Q: What is the target, and where does the binder sit?

A: It is an ethanolamine utilization protein from Hypocreomycetidae. The binder, a nanobody, is modelled against strands and loops that mix acidic residues with hydrophobic patches.

Q: Here is the target: MPFTHKSQAVSKNQPAMDGSTNAFGGDVVSTSDVGSSNPISAGFFRIEKGEPCVFTYEFDEAKYFTEGQCQVEDETGAKVVAKAGDVMLFTKGSTISFSTDTYALAFFCDQRAKL

And here is the starting nanobody: DVQLVESGGGLVQAGGSLRLSCAASGFTVGSVRMYWGRQAPGKGREWVSDIWGRGDIKYYASSVKGRFTISRDNAKNTLYLQMNNLKPEDTALYYCVKVTTVTSYSFEKVWGQGTQVTVSS

Modelled complex:
Amino acid sequence: MPFTHKSQAVSKNQPAMDGSTNAFGGDVVSTSDVGSSNPISAGFFRIEKGEPCVFTYEFDEAKYFTEGQCQVEDETGAKVVAKAGDVMLFTKGSTISFSTDTYALAFFCDQRAKL
Amino acid sequence: DVQLVESGGGLVQAGGSLRLSCAASGFTVGSVRMYWGRQAPGKGREWVSDIWGRGDIKYYASSVKGRFTISRDNAKNTLYLQMNNLKPEDTALYYCVKVTTVTSYSFEKVWGQGTQVTVSS
Repeated sequence: MPFTHKSQAVSKNQPAMDGSTNAFGGDVVSTSDVGSSNPISAGFFRIEKGEPCVFTYEFDEAKYFTEGQCQVEDETGAKVVAKAGDVMLFTKGSTISFSTDTYALAFFCDQRAKL
Repeated sequence: DVQLVESGGGLVQAGGSLRLSCAASGFTVGSVRMYWGRQAPGKGREWVSDIWGRGDIKYYASSVKGRFTISRDNAKNTLYLQMNNLKPEDTALYYCVKVTTVTSYSFEKVWGQGTQVTVSS
């Protein structure tokens, strides 16, 4: 089976998320490209100081934080500060707030077709 | 048809207080993320305070924390910003914003027209 290799994919050129002033994200690889019926799409998410990114999931996502720190809060008020080395899992149907006083960078893998 | 109408702005001396209101129609204020933003003369738009979730989770920019309080009243379908201990730096056009997630990489924002707050020294 072939594999896909994206050298230095964590470049600082993550696209700005439409409708956000301080959140950035883009798919780097996806099994959509090989016709998977249950595709995964993976890439990088960056958030900078500013407004919270309050996101409603229509898919499951794993996130691995590689840099900085990120406040993560759910609708029940449960919260953590995710830091480099932390893994988080977010499930379809949840609404999650991401914010930071500095910045954060994370790798994600989403169960969805690429965008 | 979504509409947001701000009111309650005006001229106030430093140290004073104002309460801004944002009357919403076409949706339920308590069901979405809402925020207050402001734009000072010659400056870009600045996020000020945010409210979301069933428990009214609230966030504040560091420049206003401890002085401003966001709230909403679902029965009146109205978002509020209580502004205390106002400073000349708070002079701006204040507007409310409704925000919803559209895709993994996009949000939809609906903006009000704004209400002017002027703080004299």

How do they meet?

A: All structures and binding outcomes here are computer predictions, not measurements. Numbering is sequential along each chain, without an antibody scheme. The binder's CDR2 covers target E73 to E75, T95 and S97. Its CDR3 follows the target loop around D18 and reaches F55, F108 and L115.

Q: Is the effect of binder replacement I57→R on affinity positive, negative, or null?

A: Strongly negative, by prediction. In CDR2, I57 rests against target E73 and E75. Arginine might seem suited to those acids, but the mutant cannot be placed reliably, leaving the cause unclear.

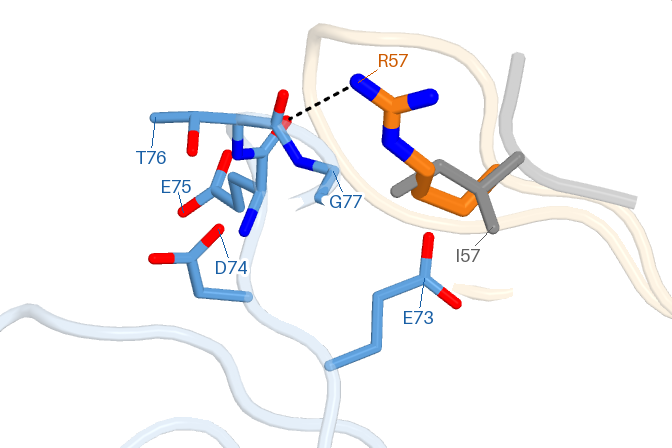
I57→R near target E73, D74 and E75, with the old side chain gray, the new one orange and target residues blue. Throughout, dashed lines are the polar contacts of just the one model drawn; the discussion ignores those that don't recur across predictions.

Q: Is binding better after W52→Y, or not?

A: Not; it is predicted to be far worse. This CDR2 tryptophan spans target V54, E73 to E75, T95 and S97. Tyrosine's contacts are uncertain, but its single ring probably covers less of that surface.

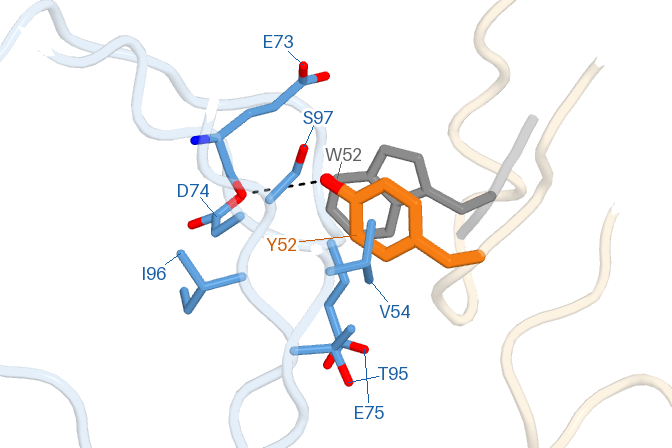
W52→Y beside target V54, E75, T95 and S97.

Q: Relative to the current lead, is Y59→T a tighter or a looser binder?

A: Much looser, as modelled. The binder's Y59 lies against target P52 and S97 and hydrogen-bonds to E73 and S97. No dependable structure emerges, but threonine is presumably too short to bridge them.

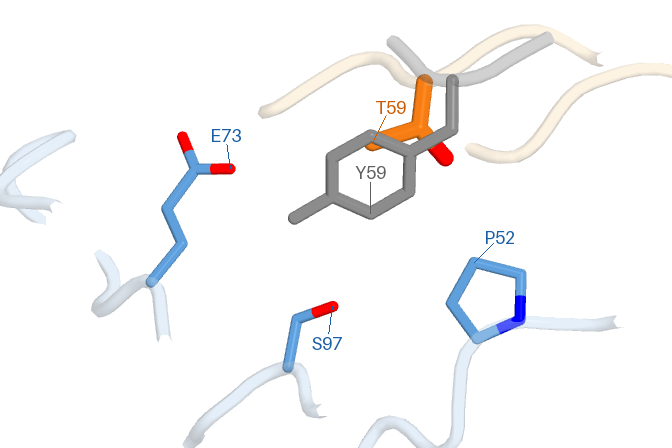
Y59→T with target P52, E73 and S97.

Q: Would Y59→N likely compromise the hold on the target?

A: Yes, a weaker hold is predicted. Asparagine's placement is unresolved. It can form hydrogen bonds but, like threonine, lacks the ring and reach that seem to matter here.

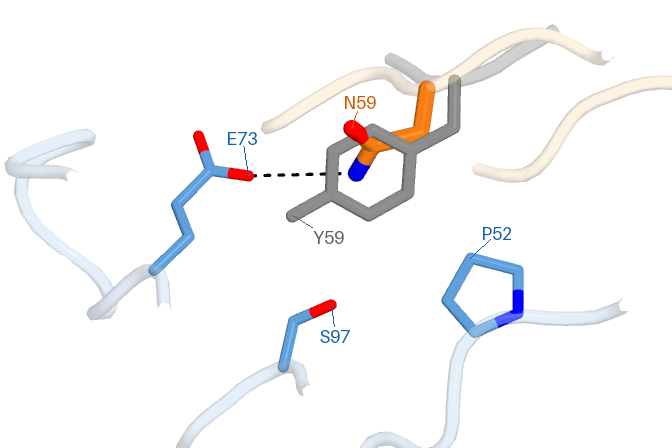
Y59→N with target P52, E73 and S97.

Q: Does I57→L have a positive, negative or null effect?

A: Negative for computed affinity. Leucine matches isoleucine in size but branches differently. Whether that disturbs the fit against target E73 and E75 is unknown, since the bound arrangement is uncertain.

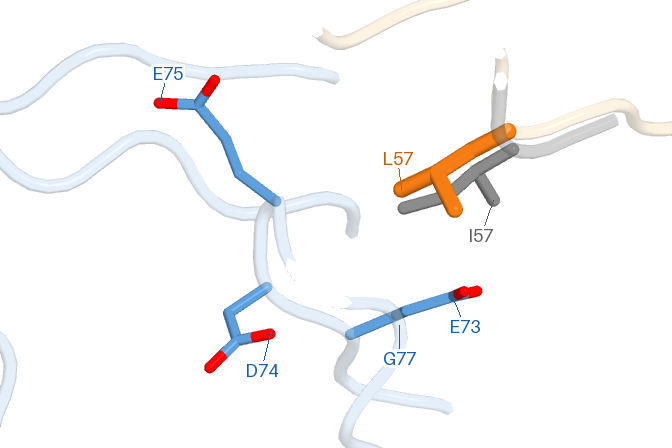
I57→L near target E73, D74 and E75.

Q: Does W52→F improve binding, or not?

A: No, predicted binding is worse, with no trustworthy geometry. Both single-ring replacements fall short, suggesting that the surface from target V54 to E75 favors tryptophan's breadth.

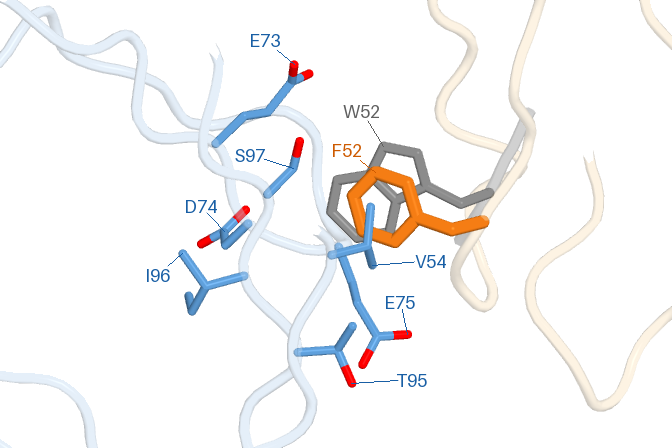
W52→F beside target V54, E75, T95 and S97.

Q: Is the I57→V mutant tighter or looser?

A: Looser, by prediction, so the starting design remains the current lead. Valine keeps isoleucine's branching but is a carbon smaller. It may cover target E73 and E75 less well, though its contacts cannot be assigned.

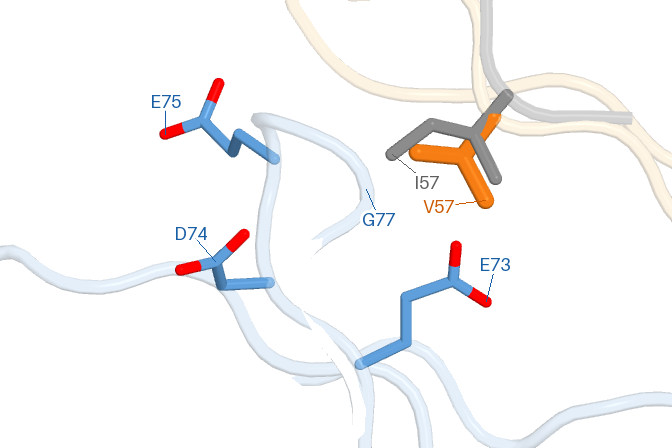
I57→V near target E73, D74 and E75.

Q: Would Y105→F compromise the binder's hold?

A: Unlikely; the hold is predicted to tighten greatly, and this becomes the current lead. In CDR3, Y105 sits against target G25, G26, D27, F108 and L115, hydrogen-bonding to D27 and R112. Phenylalanine gives up those bonds, keeps the packing and a backbone bond to target D18, and adds packing against M17 and R112. The pocket apparently prefers a plain ring, perhaps because the hydroxyl's bonds do not repay its removal from water.

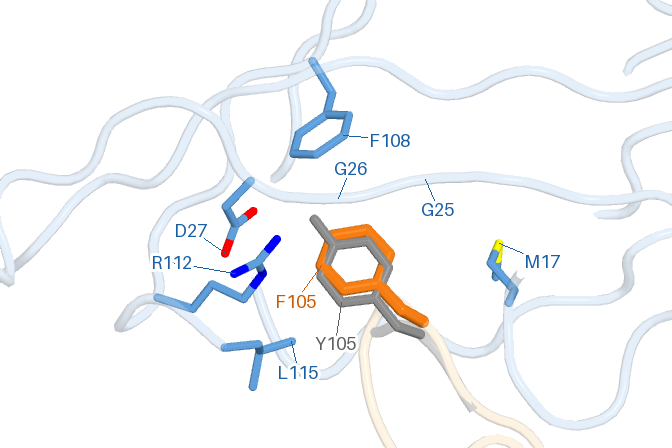
Y105→F among target M17, D27, F108, R112 and L115.

Q: Is the effect of R33→H positive, negative, or null?

A: About null in the prediction, so R33 stays. In the current lead, this CDR1 arginine touches target V54 and hydrogen-bonds to the backbone of P52. Histidine keeps only the V54 contact, suggesting that the bond adds little.

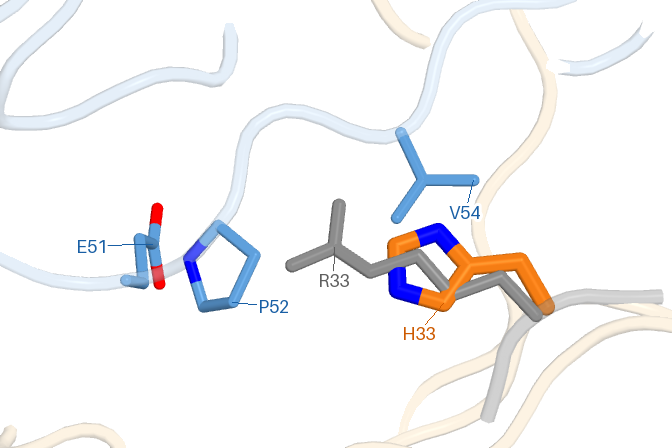
R33→H near target E51, P52 and V54.

Q: Is binding better after F107→N, or not?

A: Not; it is computed to be far worse. The binder's F107, in CDR3, presses against target M17, G19, C53 and F55, while its backbone bonds to that of D18. The mutant has no reliable placement, but a small polar amide is probably a poor substitute on this largely nonpolar patch.

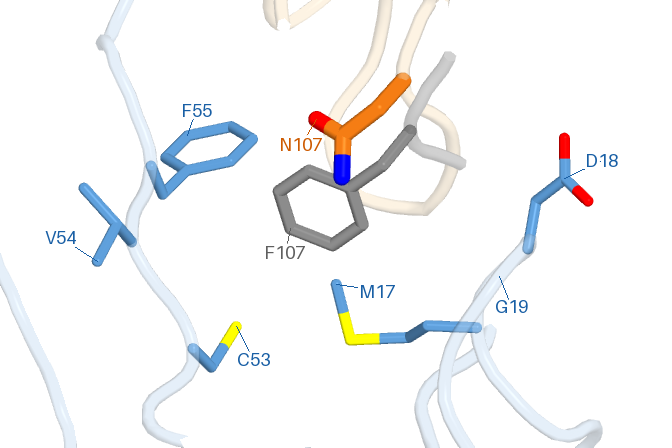
F107→N among target M17, G19, C53 and F55.

Q: Against the current lead, is T103→N tighter or looser?

A: Tighter, as modelled, and it is carried forward. In CDR3, T103 only grazes target F55 and L115. Asparagine settles against L115, and binder S106 gains a hydrogen bond to target D18, so the benefit may involve the seating of the whole loop.

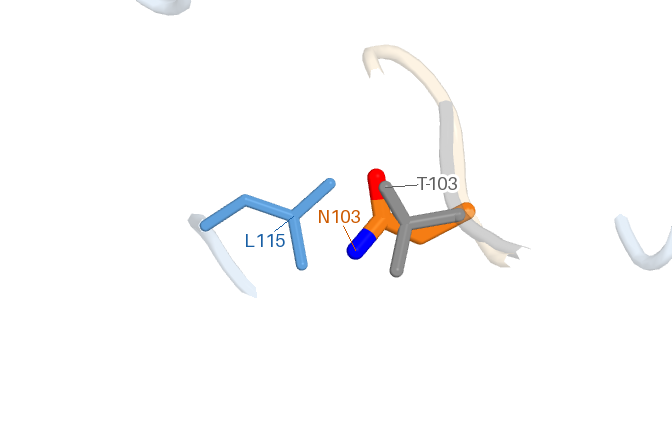
T103→N beside target L115.

Q: Would T101→Q likely weaken the hold?

A: Unlikely; a firmer hold is expected, and this mutant becomes the current lead. Both residues at this CDR3 position touch target F55 and hydrogen-bond to the backbone of T56. Elsewhere, binder W47 gains contact with target G50, and binder S104 with target F55. Binder W52 loses target E73, and binder F107 loses target F55. These exchanges do not clearly explain the gain.

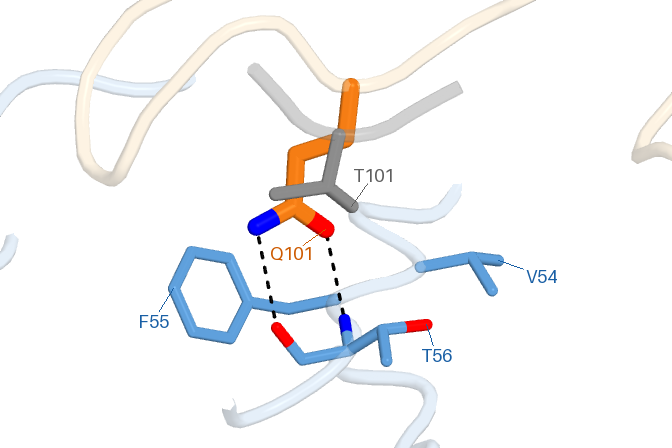
T101→Q beside target V54, F55 and T56.

Q: Is N103→K positive, negative or null for affinity?

A: Negative, the model predicts. Asparagine's contact with target L115 disappears, and lysine finds no lasting partner. Binder S104 gains contact with target F59 but loses its hydrogen bond to R112, while binder F105 leaves target D27. A long, positive side chain may unsettle this part of CDR3.

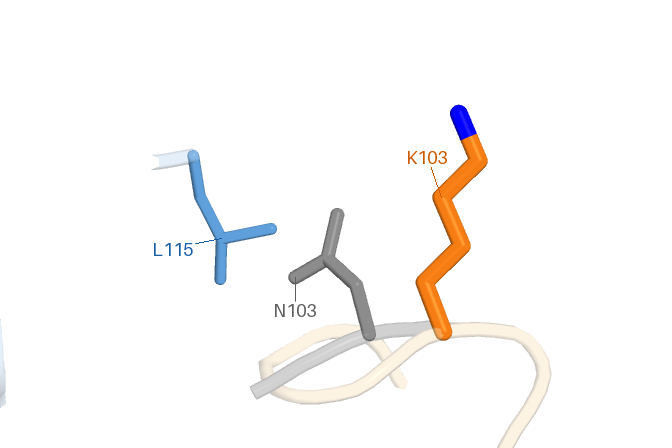
N103→K beside target L115.

Q: Does binding improve with I57→K, or not?

A: Predicted binding is essentially unchanged, so I57 stays. Lysine keeps the packing against target E73 and E75 and adds a hydrogen bond to E75's backbone, while binder Y59 loses packing against target S97. These changes may cancel. Arginine's much poorer result comes in the starting design, so the two positive residues are not directly comparable.

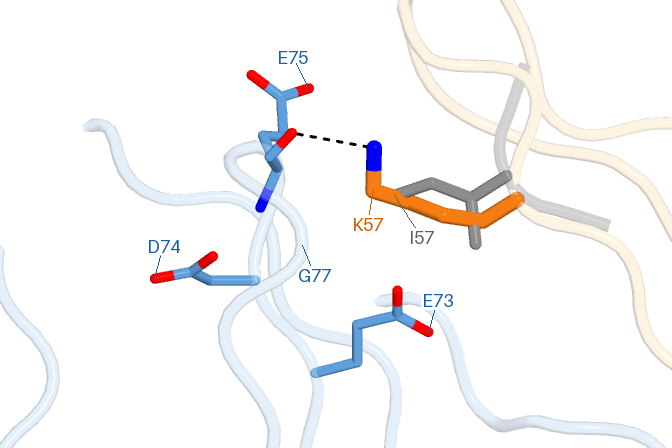
I57→K near target E73, D74 and E75.

Q: Does F107→Q make a tighter or a looser binder?

A: A looser one, by prediction. Glutamine preserves the backbone bond to target D18 but loses the ring's contacts with M17, G19 and C53. That bond alone seems insufficient.

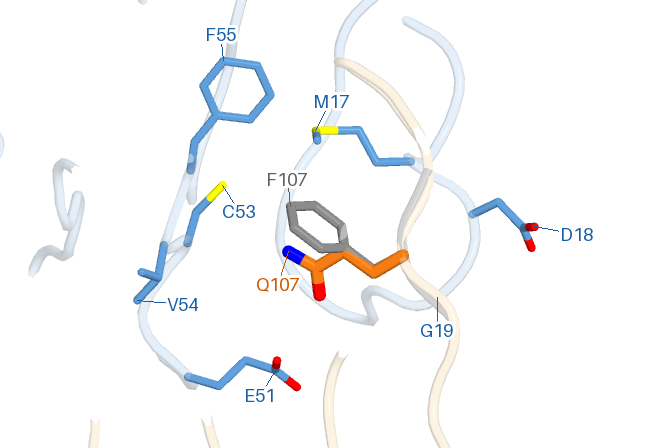
F107→Q among target M17, D18, G19 and C53.

Q: Would F107→I compromise the hold?

A: Likely so; computed binding weakens. Isoleucine keeps the backbone bond to target D18 and touches G19 and S20, but misses M17 and C53. Binder R33 also loses a salt bridge to target E51. Hydrophobic character apparently cannot replace the ring's shape and reach.

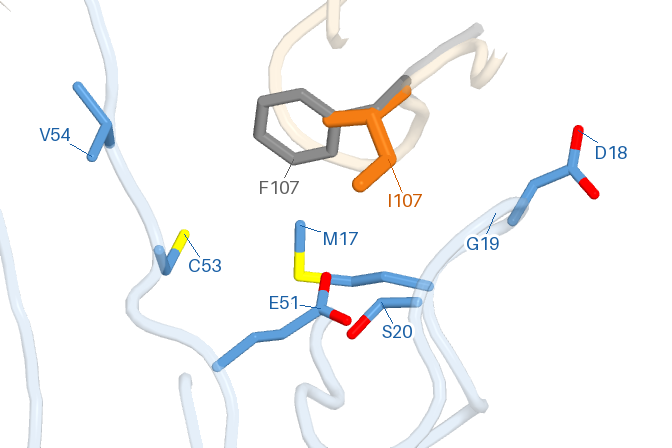
F107→I among target M17, G19, S20 and C53.

Q: Which design is best overall?

A: Y105→F + T103→N + T101→Q, with all its replacements in CDR3. It is predicted to bind far better than the start, through a confidently modelled interface.

Its sequence is: DVQLVESGGGLVQAGGSLRLSCAASGFTVGSVRMYWGRQAPGKGREWVSDIWGRGDIKYYASSVKGRFTISRDNAKNTLYLQMNNLKPEDTALYYCVKVTQVNSFSFEKVWGQGTQVTVSS

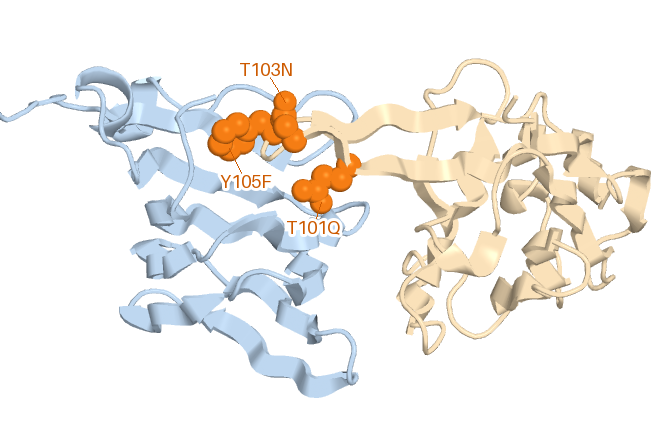
The whole final complex, with the target pale blue, the binder pale orange and the side chains of Y105→F + T103→N + T101→Q as orange spheres.

Q: What does this target want from a binder?

A: The predictions favor aromatic anchors in CDR2 and CDR3. In CDR2, they favor tryptophan at 52 for broad coverage, and tyrosine at 59 to pack and to hydrogen-bond with target E73 and S97. In CDR3, they favor phenylalanine at 105 against target G25, G26 and F108, and at 107 against target M17 and C53, both with backbone bonds to target D18. Neutral amides suit the nearby positions: glutamine at 101 by target F55, and asparagine at 103 by target L115. Binder position 33 accepts arginine or histidine, and 57 accepts isoleucine or lysine.

They disfavor smaller side chains at binder positions 52, 59 and 107, a ring hydroxyl at 105, lysine at 103, and leucine, valine or arginine at 57. Although the site is rich in acids, none of the added positive charges improves predicted binding.